# Reshaping a minibinder for an ANTAR domain protein

The surface this minibinder covers is mostly helical: a stretch of leucine, alanine, isoleucine and valine, broken by a histidine and bordered by polar residues and arginine-bearing loops. It belongs to an ANTAR domain-containing protein from Actinomycetes, and the 72-residue binder lays two helices across it.

Target: MLIPRRDAVALRFAELLRDLERSQPSDTETALRELTSNAAAALPGAVSASITVATREGEVKSVAATDSVADKIDDIQRRTKQGPCLEAAWEQHTMRIRNIETEQRWPVFCQETQQNTDIRSSLAFQLFRNRDAMGALNFYSDVADAFDDDAVELGLILATHTAVAWNLLVRDEQFRSALASRDLIGQAKGILMERFGVDAAGAFGLLRRLSQESNTPLVDLAEQVIESRPEETPPT

Starting binder: MSKKEKKEMLKGFKKFIKYLLKLLKKLLKIYIKEAEESDDPDEIEDAILFIRAIIWFRPNLKKILKKVEKEL

Computed backbone of the complex, before any changes:
């Protein structure tokens, strides 16, 4: 069954793009473009930016590009099957190409970028990664070495907040699950505080101890505590 | 970084944070409307979770904005 894995990745990529469109795609696309544009304006040296979604199989799409230059670079990655979104950005949160002319990791990508654009350096940050797809915020400059360590620090702050905005705009399922997990633990703490007359720190300690003793993840245990609450169902 | 370059960077960052706050305010209205109008309990619960997330993030962004404005 050597073919189903590749077809499954392509289907998951298409599902991600459809989910993005279902989230009110005209308003979402506009908001993402404005967010990306404002992030680029905040990073010294950046002349172009994009949010890119990619798969390990080489599918690449710009979902929020400030201009046609960013679209060209994503197209170069897709055509050459080389570039930061296809390889290194999957493994690291930050990717920097200090100088396109000397970058050795992606020689065909760099050559075509030099030939078809004025871009000479780039800085990219992972926004999300799951099994099938990765999203990144990319900054581009027409000056080599435009992004020093200070730019990386500022860019990380911009990317972190962009990731939160992205998750809210596209209703990311992993982000939703994380929010639900934190809320469940908070609810379970409140139930334990009331039931056993302990403070919030004591309630969390009980949950942690029970989690360790039962080899049960904290969130699953919190859910069990919440589900046992009907024993004290309030009157209607 | 010169004093002028630092000031221009902070102006850009201020603009970014202001846009984030504007975007979160817009999203909050959308999620409140969905929570009020949806017939699907799962959609209502999701909207409420996202409302809570926005309420959590906004005060931190407002603090950052005040610090940036003080530095300008």
């Amino acid at each position: 069954m050597l073919i189903p894995r590749r077809d499954a990745v392509a289907l998951r990529f298409a599902e991600l793009l459809r989910d993005l469109e279902r989230s009110q795609p005209s308003d979402t696309e506009t908001a993402l473009r404005e967010l990306t544009s404002n992030a680029a304006a905040a990073l010294p040296g950046a002349v172009s930016a994009s949010i890119t979604v990619a798969t390990r199989e080489g599918e690449v799409k710009s979902v929020a590009a400030t201009d046609s230059v960013a679209d060209k670079i994503d197209d170069i990655q897709r055509r050459t099957k080389q570039g930061p979104c296809l390889e290194a950005a999957w493994e690291q949160h930050t990717m920097r190409i200090r100088n396109i002319e000397t970058e050795q990791r992606w020689p065909v990508f760099c050559q075509e970028t030099q030939q078809n654009t004025d871009i000479r350096s780039s800085l990219a940050f992972q926004l999300f990664r799951n099994r099938d797809a990765m999203g990144a915020l990319n900054f581009y400059s027409d000056v080599a070495d435009a992004f020093d360590d200070d730019a990386v620090e500022l860019g990380l702050i911009l990317a972190t907040h962009t990731a939160v905005a992205w998750n809210l705009l596209v209703r990311d399922e992993q982000f939703r699950s994380a929010l639900a997990s934190r809320d469940l633990i908070g609810q379970a703490k409140g139930i334990l505080m009331e039931r056993f007359g302990v403070d919030a720190a004591g309630a969390f300690g009980l949950l942690r101890r029970l989690s360790q003793e039962s080899n049960t993840p904290l969130v699953d245990l919190a859910e069990q505590v919440i589900e046992s609450r009907p024993e004290e169902t309030p009157p209607t | 970084m010169s004093k002028k370059e630092k000031k221009e960077m902070l102006k850009g960052f201020k603009k970014f944070i202001k846009y984030l706050l504007k975007l979160l305010k817009k999203l909050l209205k959308i999620y409140i409307k969905e929570a009020e109008e949806s017939d699907d309990p799962d959609e209502i619960e999701d909207a409420i979770l996202f409302i809570r997330a926005i309420i959590w993030f906004r005060p931190n962004l407002k603090k950052i904005l005040k610090k940036v404005e003080k530095e300008l």

Every structure and binding change here comes from a computer prediction, not a measurement. Each mutant is built on the running best, and residues are the binder's unless marked as the target's.

## Alanine in place of Tyr19

What does alanine at position 19 do to predicted binding? Nothing meaningful. It loses tyrosine's hydrogen bond to the backbone of target Ala31 but still touches target Glu34 and Leu35. A new salt bridge from Lys22 to target Glu34 may compensate. Tyrosine stays.

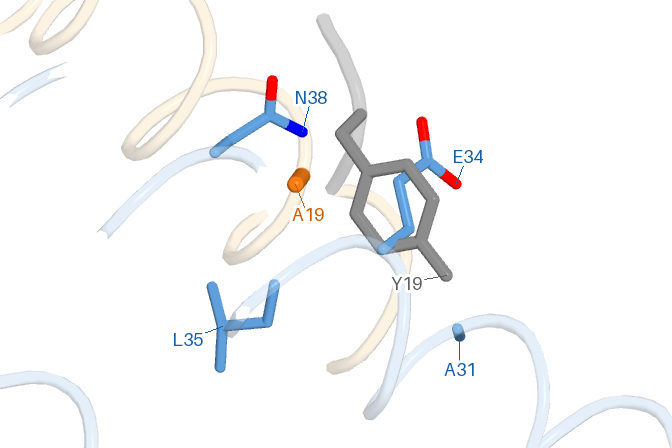
Alanine (orange) in place of Tyr19 (gray), with target Ala31, Glu34, Leu35 and Asn38 in blue. The close-ups each come from a single predicted structure, whose polar contacts are dashed; the text goes by what most predictions agree on, which may be fewer bonds.

## Methionine in place of Ile64

Which is predicted to bind more tightly, the Met64 mutant or the running best? The mutant. Isoleucine only grazes target His161, whereas methionine rests against it, probably because its longer, flexible side chain reaches farther. The swap is kept.

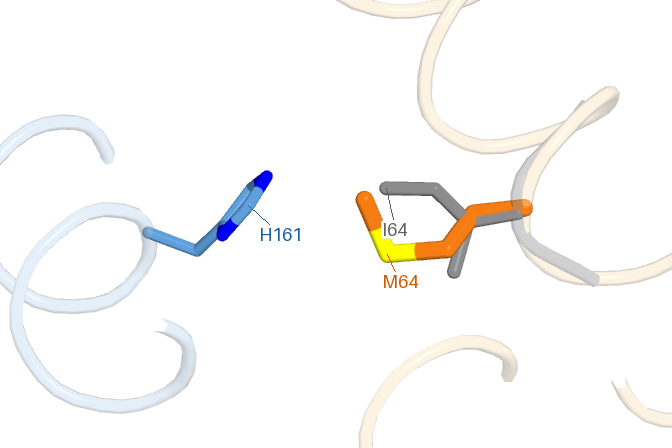
Methionine in place of Ile64, overlaid beside target His161.

## Lysine in place of Phe13

Does lysine at position 13 improve the binder? It appears not; predicted binding worsens sharply. Phenylalanine covers target Leu154, Ile157 and Leu158, while the mutant cannot be placed reliably. A charge is probably costly to bury on this greasy patch.

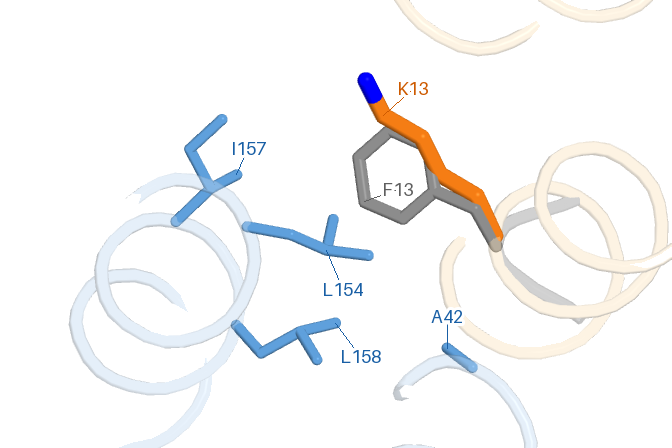
Lysine in place of Phe13, laid onto the earlier pose near target Ala42, Leu154, Ile157 and Leu158.

## Glutamine in place of Phe57

Is the Gln57 mutant expected to bind more or less avidly than the running best? Less avidly. Glutamine keeps the contact with target Val164 and adds a hydrogen bond to target His161 as the binder shifts. That bond apparently cannot repay the loss of a nonpolar ring.

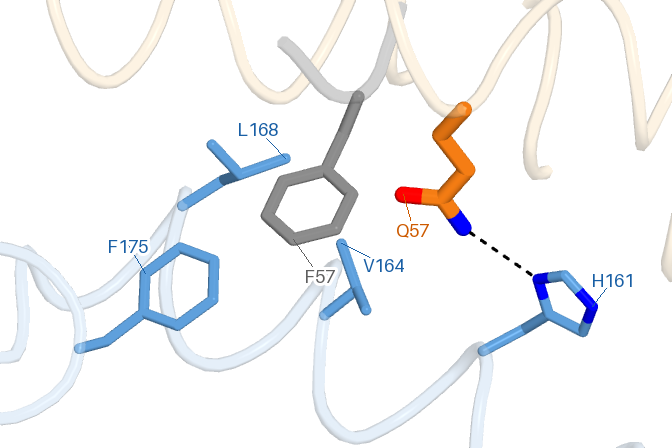
Glutamine in place of Phe57, with target His161, Val164, Leu168 and Phe175.

## Isoleucine in place of Glu36

Would the binder hold on more firmly with isoleucine at position 36? No, its predicted grip is about the same. The binder moves, but neither side chain makes lasting contact with the target. Glutamate stays.

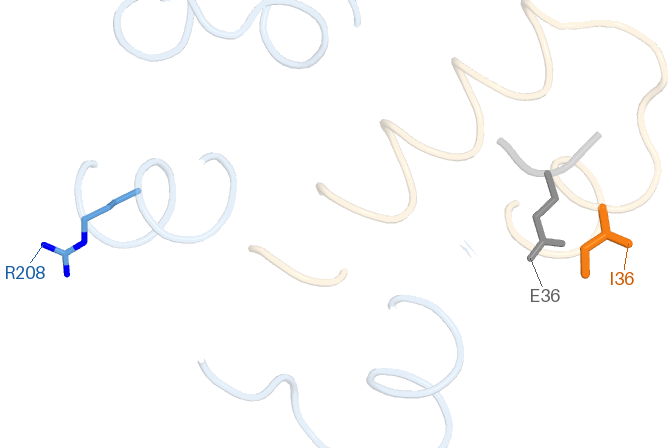
Isoleucine in place of Glu36, with target Arg208.

## Arginine in place of Phe50

What is the predicted outcome of arginine at position 50? An improvement, which carries forward. Phenylalanine lies against target Leu168, Arg171, Phe175, Arg176 and Leu179. In a shifted pose, arginine still touches target Arg171 and Leu179 and hydrogen-bonds to the backbone of target Asn167, Leu168 and Val170. Carbonyl oxygens left exposed where a helix ends likely suit its positively charged tip.

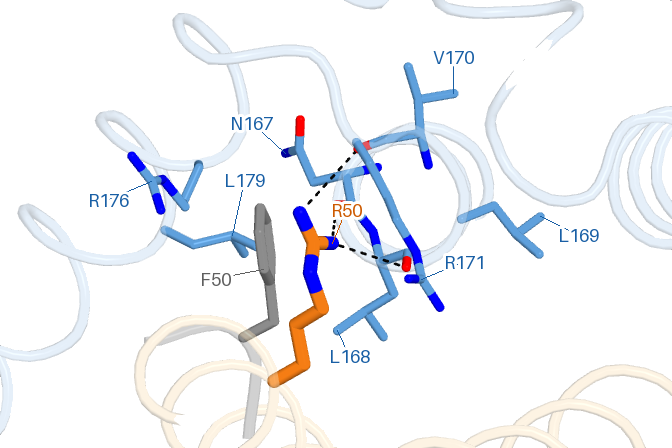
Arginine in place of Phe50, with target residues including Asn167, Leu168, Val170 and Arg171.

## Alanine in place of Gly12 and Leu49, phenylalanine in place of Leu28

Between this triple mutant and the running best, which has the tighter modelled binding? The mutant, so all three swaps stay. Ala12 settles against target Ala41 and Ala42, which glycine only brushes, and Phe13 also gains target Ala42. Position 28 stays off the interface. Ala49 trades leucine's contact with target Ala180 for a faint one with target Leu179, and Asp46 stops leaning on target Arg176. Alanine at 12 may fill a gap and steady the helix, but no swap can be credited alone.

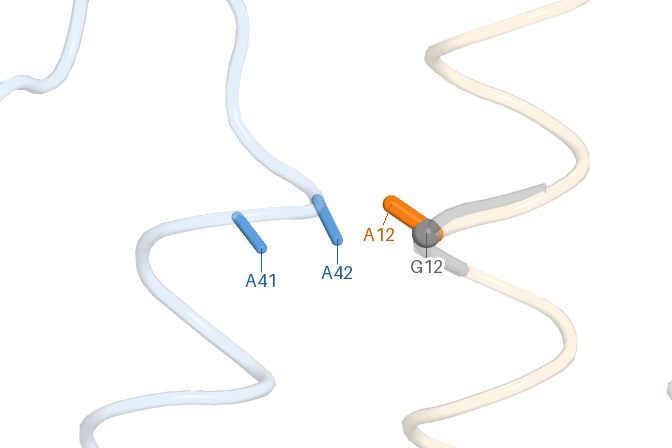
Alanine in place of Gly12, overlaid beside target Ala41 and Ala42.

## Methionine in place of Leu27

Is the binder better with methionine at position 27? Apparently not; predicted binding falls steeply. Both side chains touch target Leu168 and Leu169, so the local contacts don't explain it. The cost may lie elsewhere: as the binder shifts, Arg50 loses its bond to target Val170, and Phe57 leaves target His161.

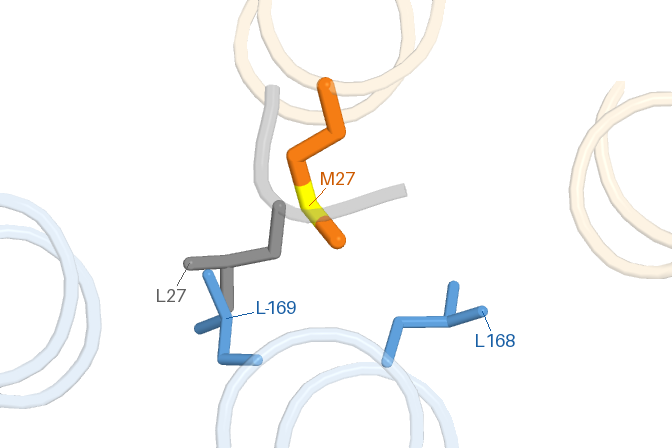
Methionine in place of Leu27, with target Leu168 and Leu169.

## Isoleucine in place of Asn60

Does isoleucine at position 60 make computed binding more or less avid? Less avid. Asparagine has no stable target contact, and isoleucine merely skims target His161. In the shifted pose, Tyr19 gains a hydrogen bond to target Ala31 while Leu23 loses touch with that residue. These changes offer no clear cause.

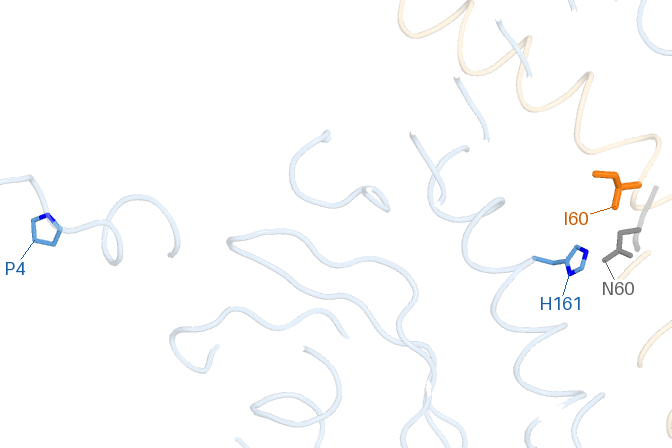
Isoleucine in place of Asn60, with target Pro4 and His161.

## Arginine in place of Lys22

Would arginine at position 22 give a firmer hold? No, the predicted hold is much as before. Both residues are positive, and neither steadily engages the target in this design, although the pose changes. Lysine stays.

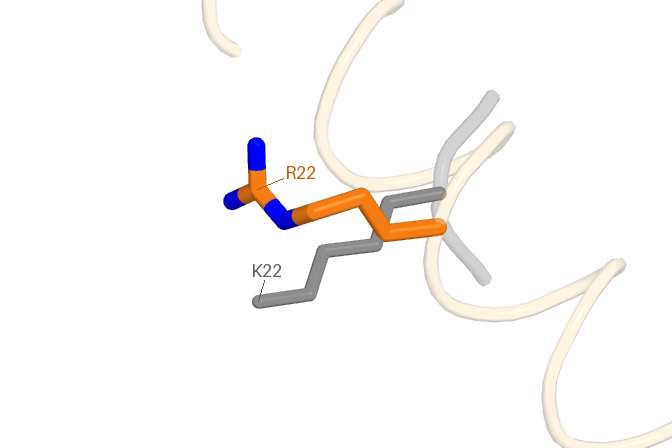
Arginine in place of Lys22, with no target residue close enough to draw.

## Threonine in place of Tyr19 and Ile32, isoleucine in place of Asn60

What do these three swaps do to predicted binding? They reduce it greatly. Thr19 keeps target Glu34 and Leu35 and hydrogen-bonds to target Asn38, position 32 stays clear, and Ile60 grazes target His161. Meanwhile Phe13 loses target Ala42, and Leu20 loses target His161. Ile60 is unfavorable alone, but the threonines' share cannot be separated.

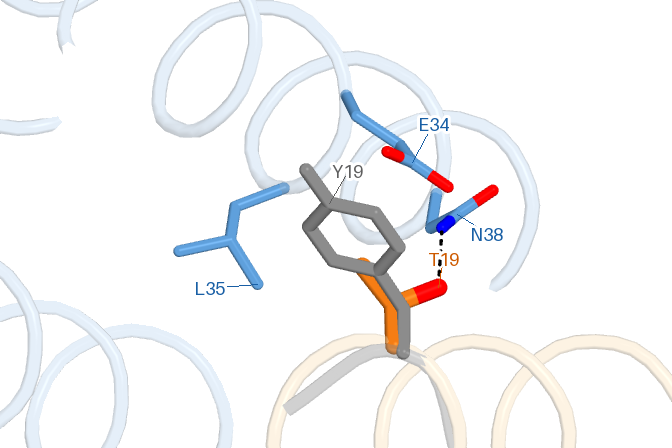
Threonine in place of Tyr19, overlaid beside target Glu34, Leu35 and Asn38.

## Isoleucine in place of Leu23

Which is expected to bind more tightly, the Ile23 mutant or the running best? The running best. Both isomers touch target Ala31 and Leu169, but the binder moves and Arg50 loses its bond to target Val170. Branching closer to the backbone may be enough to disturb the fit.

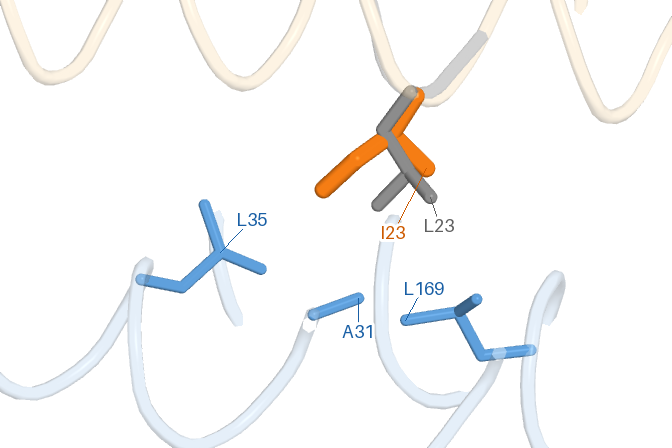
Isoleucine in place of Leu23, overlaid beside target Ala31, Leu35 and Leu169.

## Tryptophan in place of Phe16, tyrosine in place of Leu23, valine in place of Arg52

Does this trio improve the binder? It seems not; modelled binding is far weaker. Trp16 and Tyr23 keep the old partners, and Trp16 adds packing and a backbone hydrogen bond at target Leu35. Val52 newly reaches target Ala188 and Leu192. However, Phe13, Leu20 and Arg50 each lose a contact, and Arg50 nears the like charge of target Arg171. The larger rings may push the binder out of register.

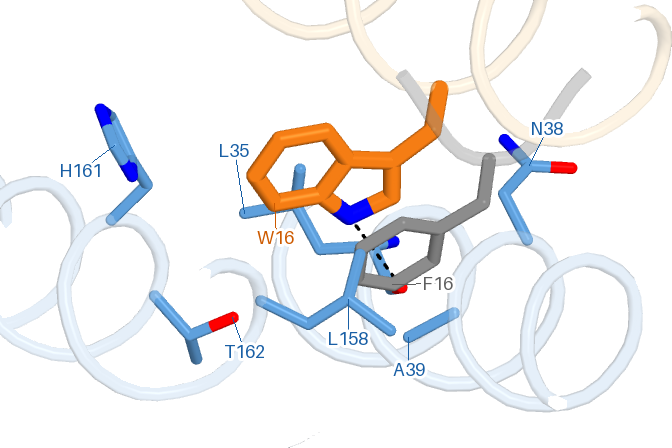
Tryptophan in place of Phe16, with target Leu35, Asn38, Ala39, Leu158, His161 and Thr162.

## Isoleucine in place of Met1, glutamine in place of Met9, glutamate in place of Phe16, proline in place of Glu37

Is this mutant predicted to bind more or less avidly? Far less avidly, with no dependable pose. In the running best, both methionines touch target Pro44, and Phe16 nestles among target Asn38, Ala39, Leu158 and His161. Burying glutamate there is a plausible culprit, though glutamine also removes nonpolar surface and proline can disrupt a helix.

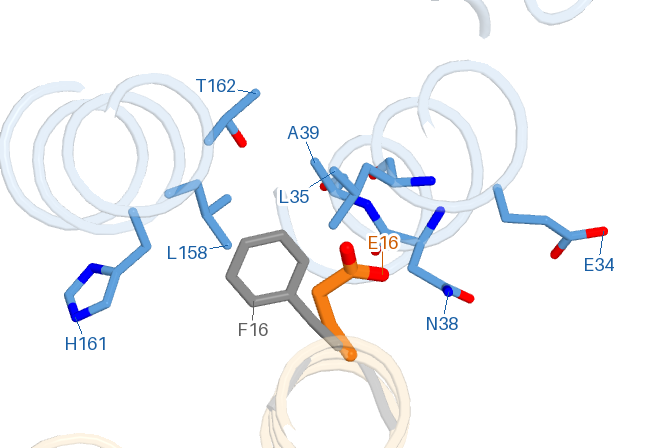
Glutamate in place of Phe16, laid onto the earlier pose near target Asn38, Ala39, Leu158 and His161.

## Leucine in place of Arg50

Would leucine at position 50 hold the target more firmly? No, less firmly, according to the prediction. It keeps the contact with target Leu168 and removes a like charge near target Arg176, but forfeits the backbone hydrogen bonds. Those bonds seem to outweigh the repulsion.

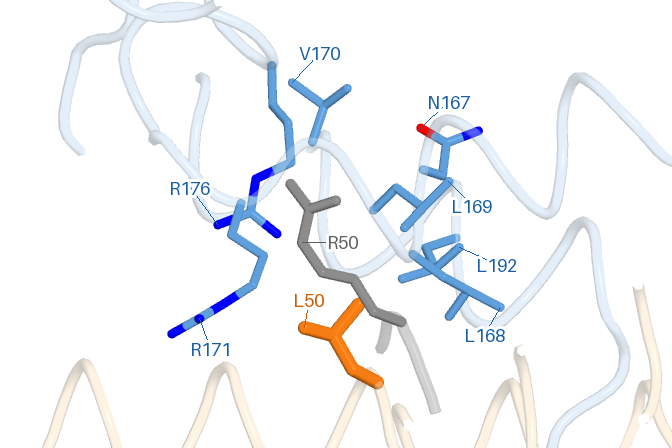
Leucine in place of Arg50, with target residues including Asn167, Leu168, Val170 and Arg176.

## Leucine in place of Phe13 and Ala53, glycine in place of Lys15, lysine in place of Arg58

What is the computed outcome of these four swaps? Better binding, and all are kept. Leu53 presses on target Val164 and Leu168, where alanine hardly reaches the latter. Leu13 only brushes the patch phenylalanine covers, and Leu20 loses target His161. Position 15 still grazes target Asn38, and 58 stays off the interface. The packing at 53 may offset the losses, though no mutant isolates it.

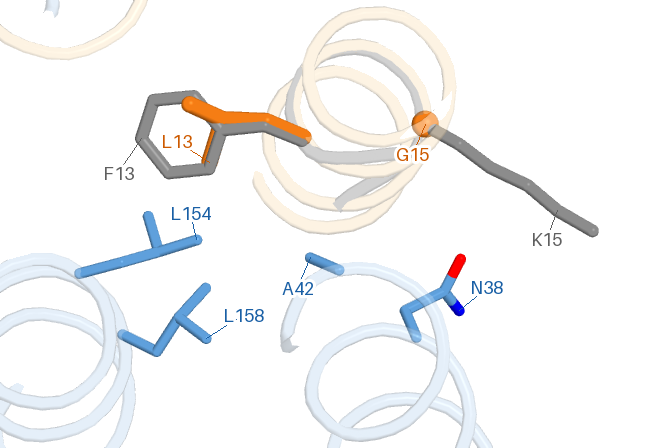
Leucine in place of Phe13 and glycine in place of Lys15, overlaid beside target Asn38, Ala42, Leu154 and Leu158.

## Arginine in place of Met1, alanine in place of Leu20, valine in place of Ile54, isoleucine in place of Lys63

Which has the tighter predicted binding, this mutant or the running best? The running best, by a wide margin. The mutant finds no reliable placement. Leu20 rests on target Leu35 and Ile54 on target Leu168, so shortening both may hollow out the interface. Met1 and Lys63 have little or no target contact, but their swaps could contribute too.

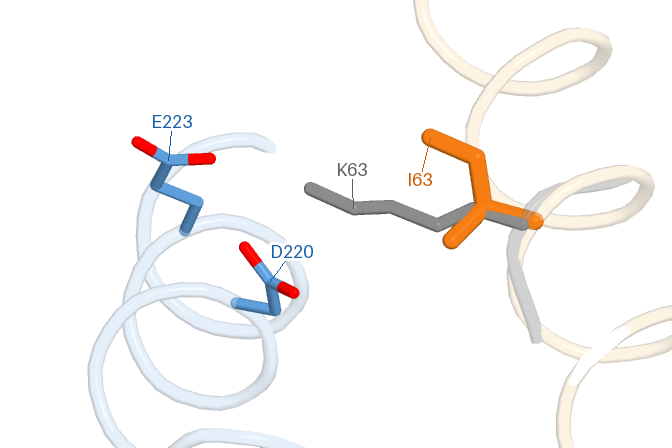
Isoleucine in place of Lys63, laid onto the earlier pose near target Asp220 and Glu223.

## What this target wants from a binder

The overall best carries Ala12, Leu13, Gly15, Phe28, Ala49, Arg50, Leu53, Lys58 and Met64. It is predicted to bind far better than the start, with a confidently modelled interface.

Final binder: MSKKEKKEMLKALKGFIKYLLKLLKKLFKIYIKEAEESDDPDEIEDAIARIRLIIWFKPNLKKMLKKVEKEL

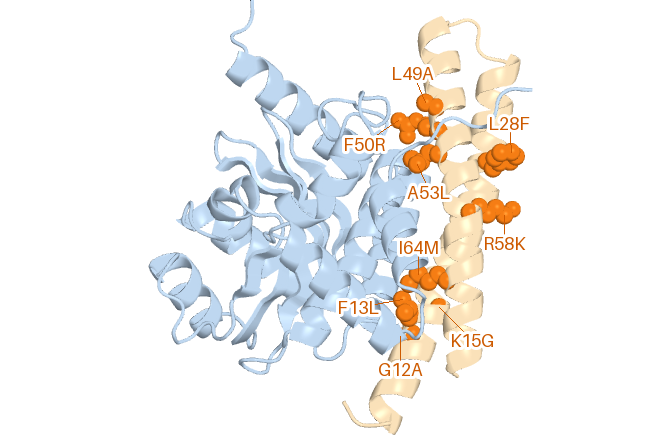
The final complex, with the target pale blue, the binder pale orange and changed side chains as orange spheres.

The predictions favor a closely fitted nonpolar face. On the first helix, that means Phe16 amid target Leu35, Leu158 and His161, Leu20 on target Leu35, and leucines at 23 and 27 against target Leu169. On the second, it means Ile54 on target Leu168, Phe57 on target Val164, and a long, flexible Met64, which ends up against target Ile157. A small Ala12 and a larger Leu53 look helpful, though each arrives with other swaps. Position 50 is the polar exception, favoring an arginine that bonds to the target's backbone.

The predictions argue against a charge at 13 and probably 16, glutamine at 57, isoleucine at 60, and even conservative swaps at 23 and 27. Added contacts alone are a poor guide here, since a gain in one place can come with losses elsewhere.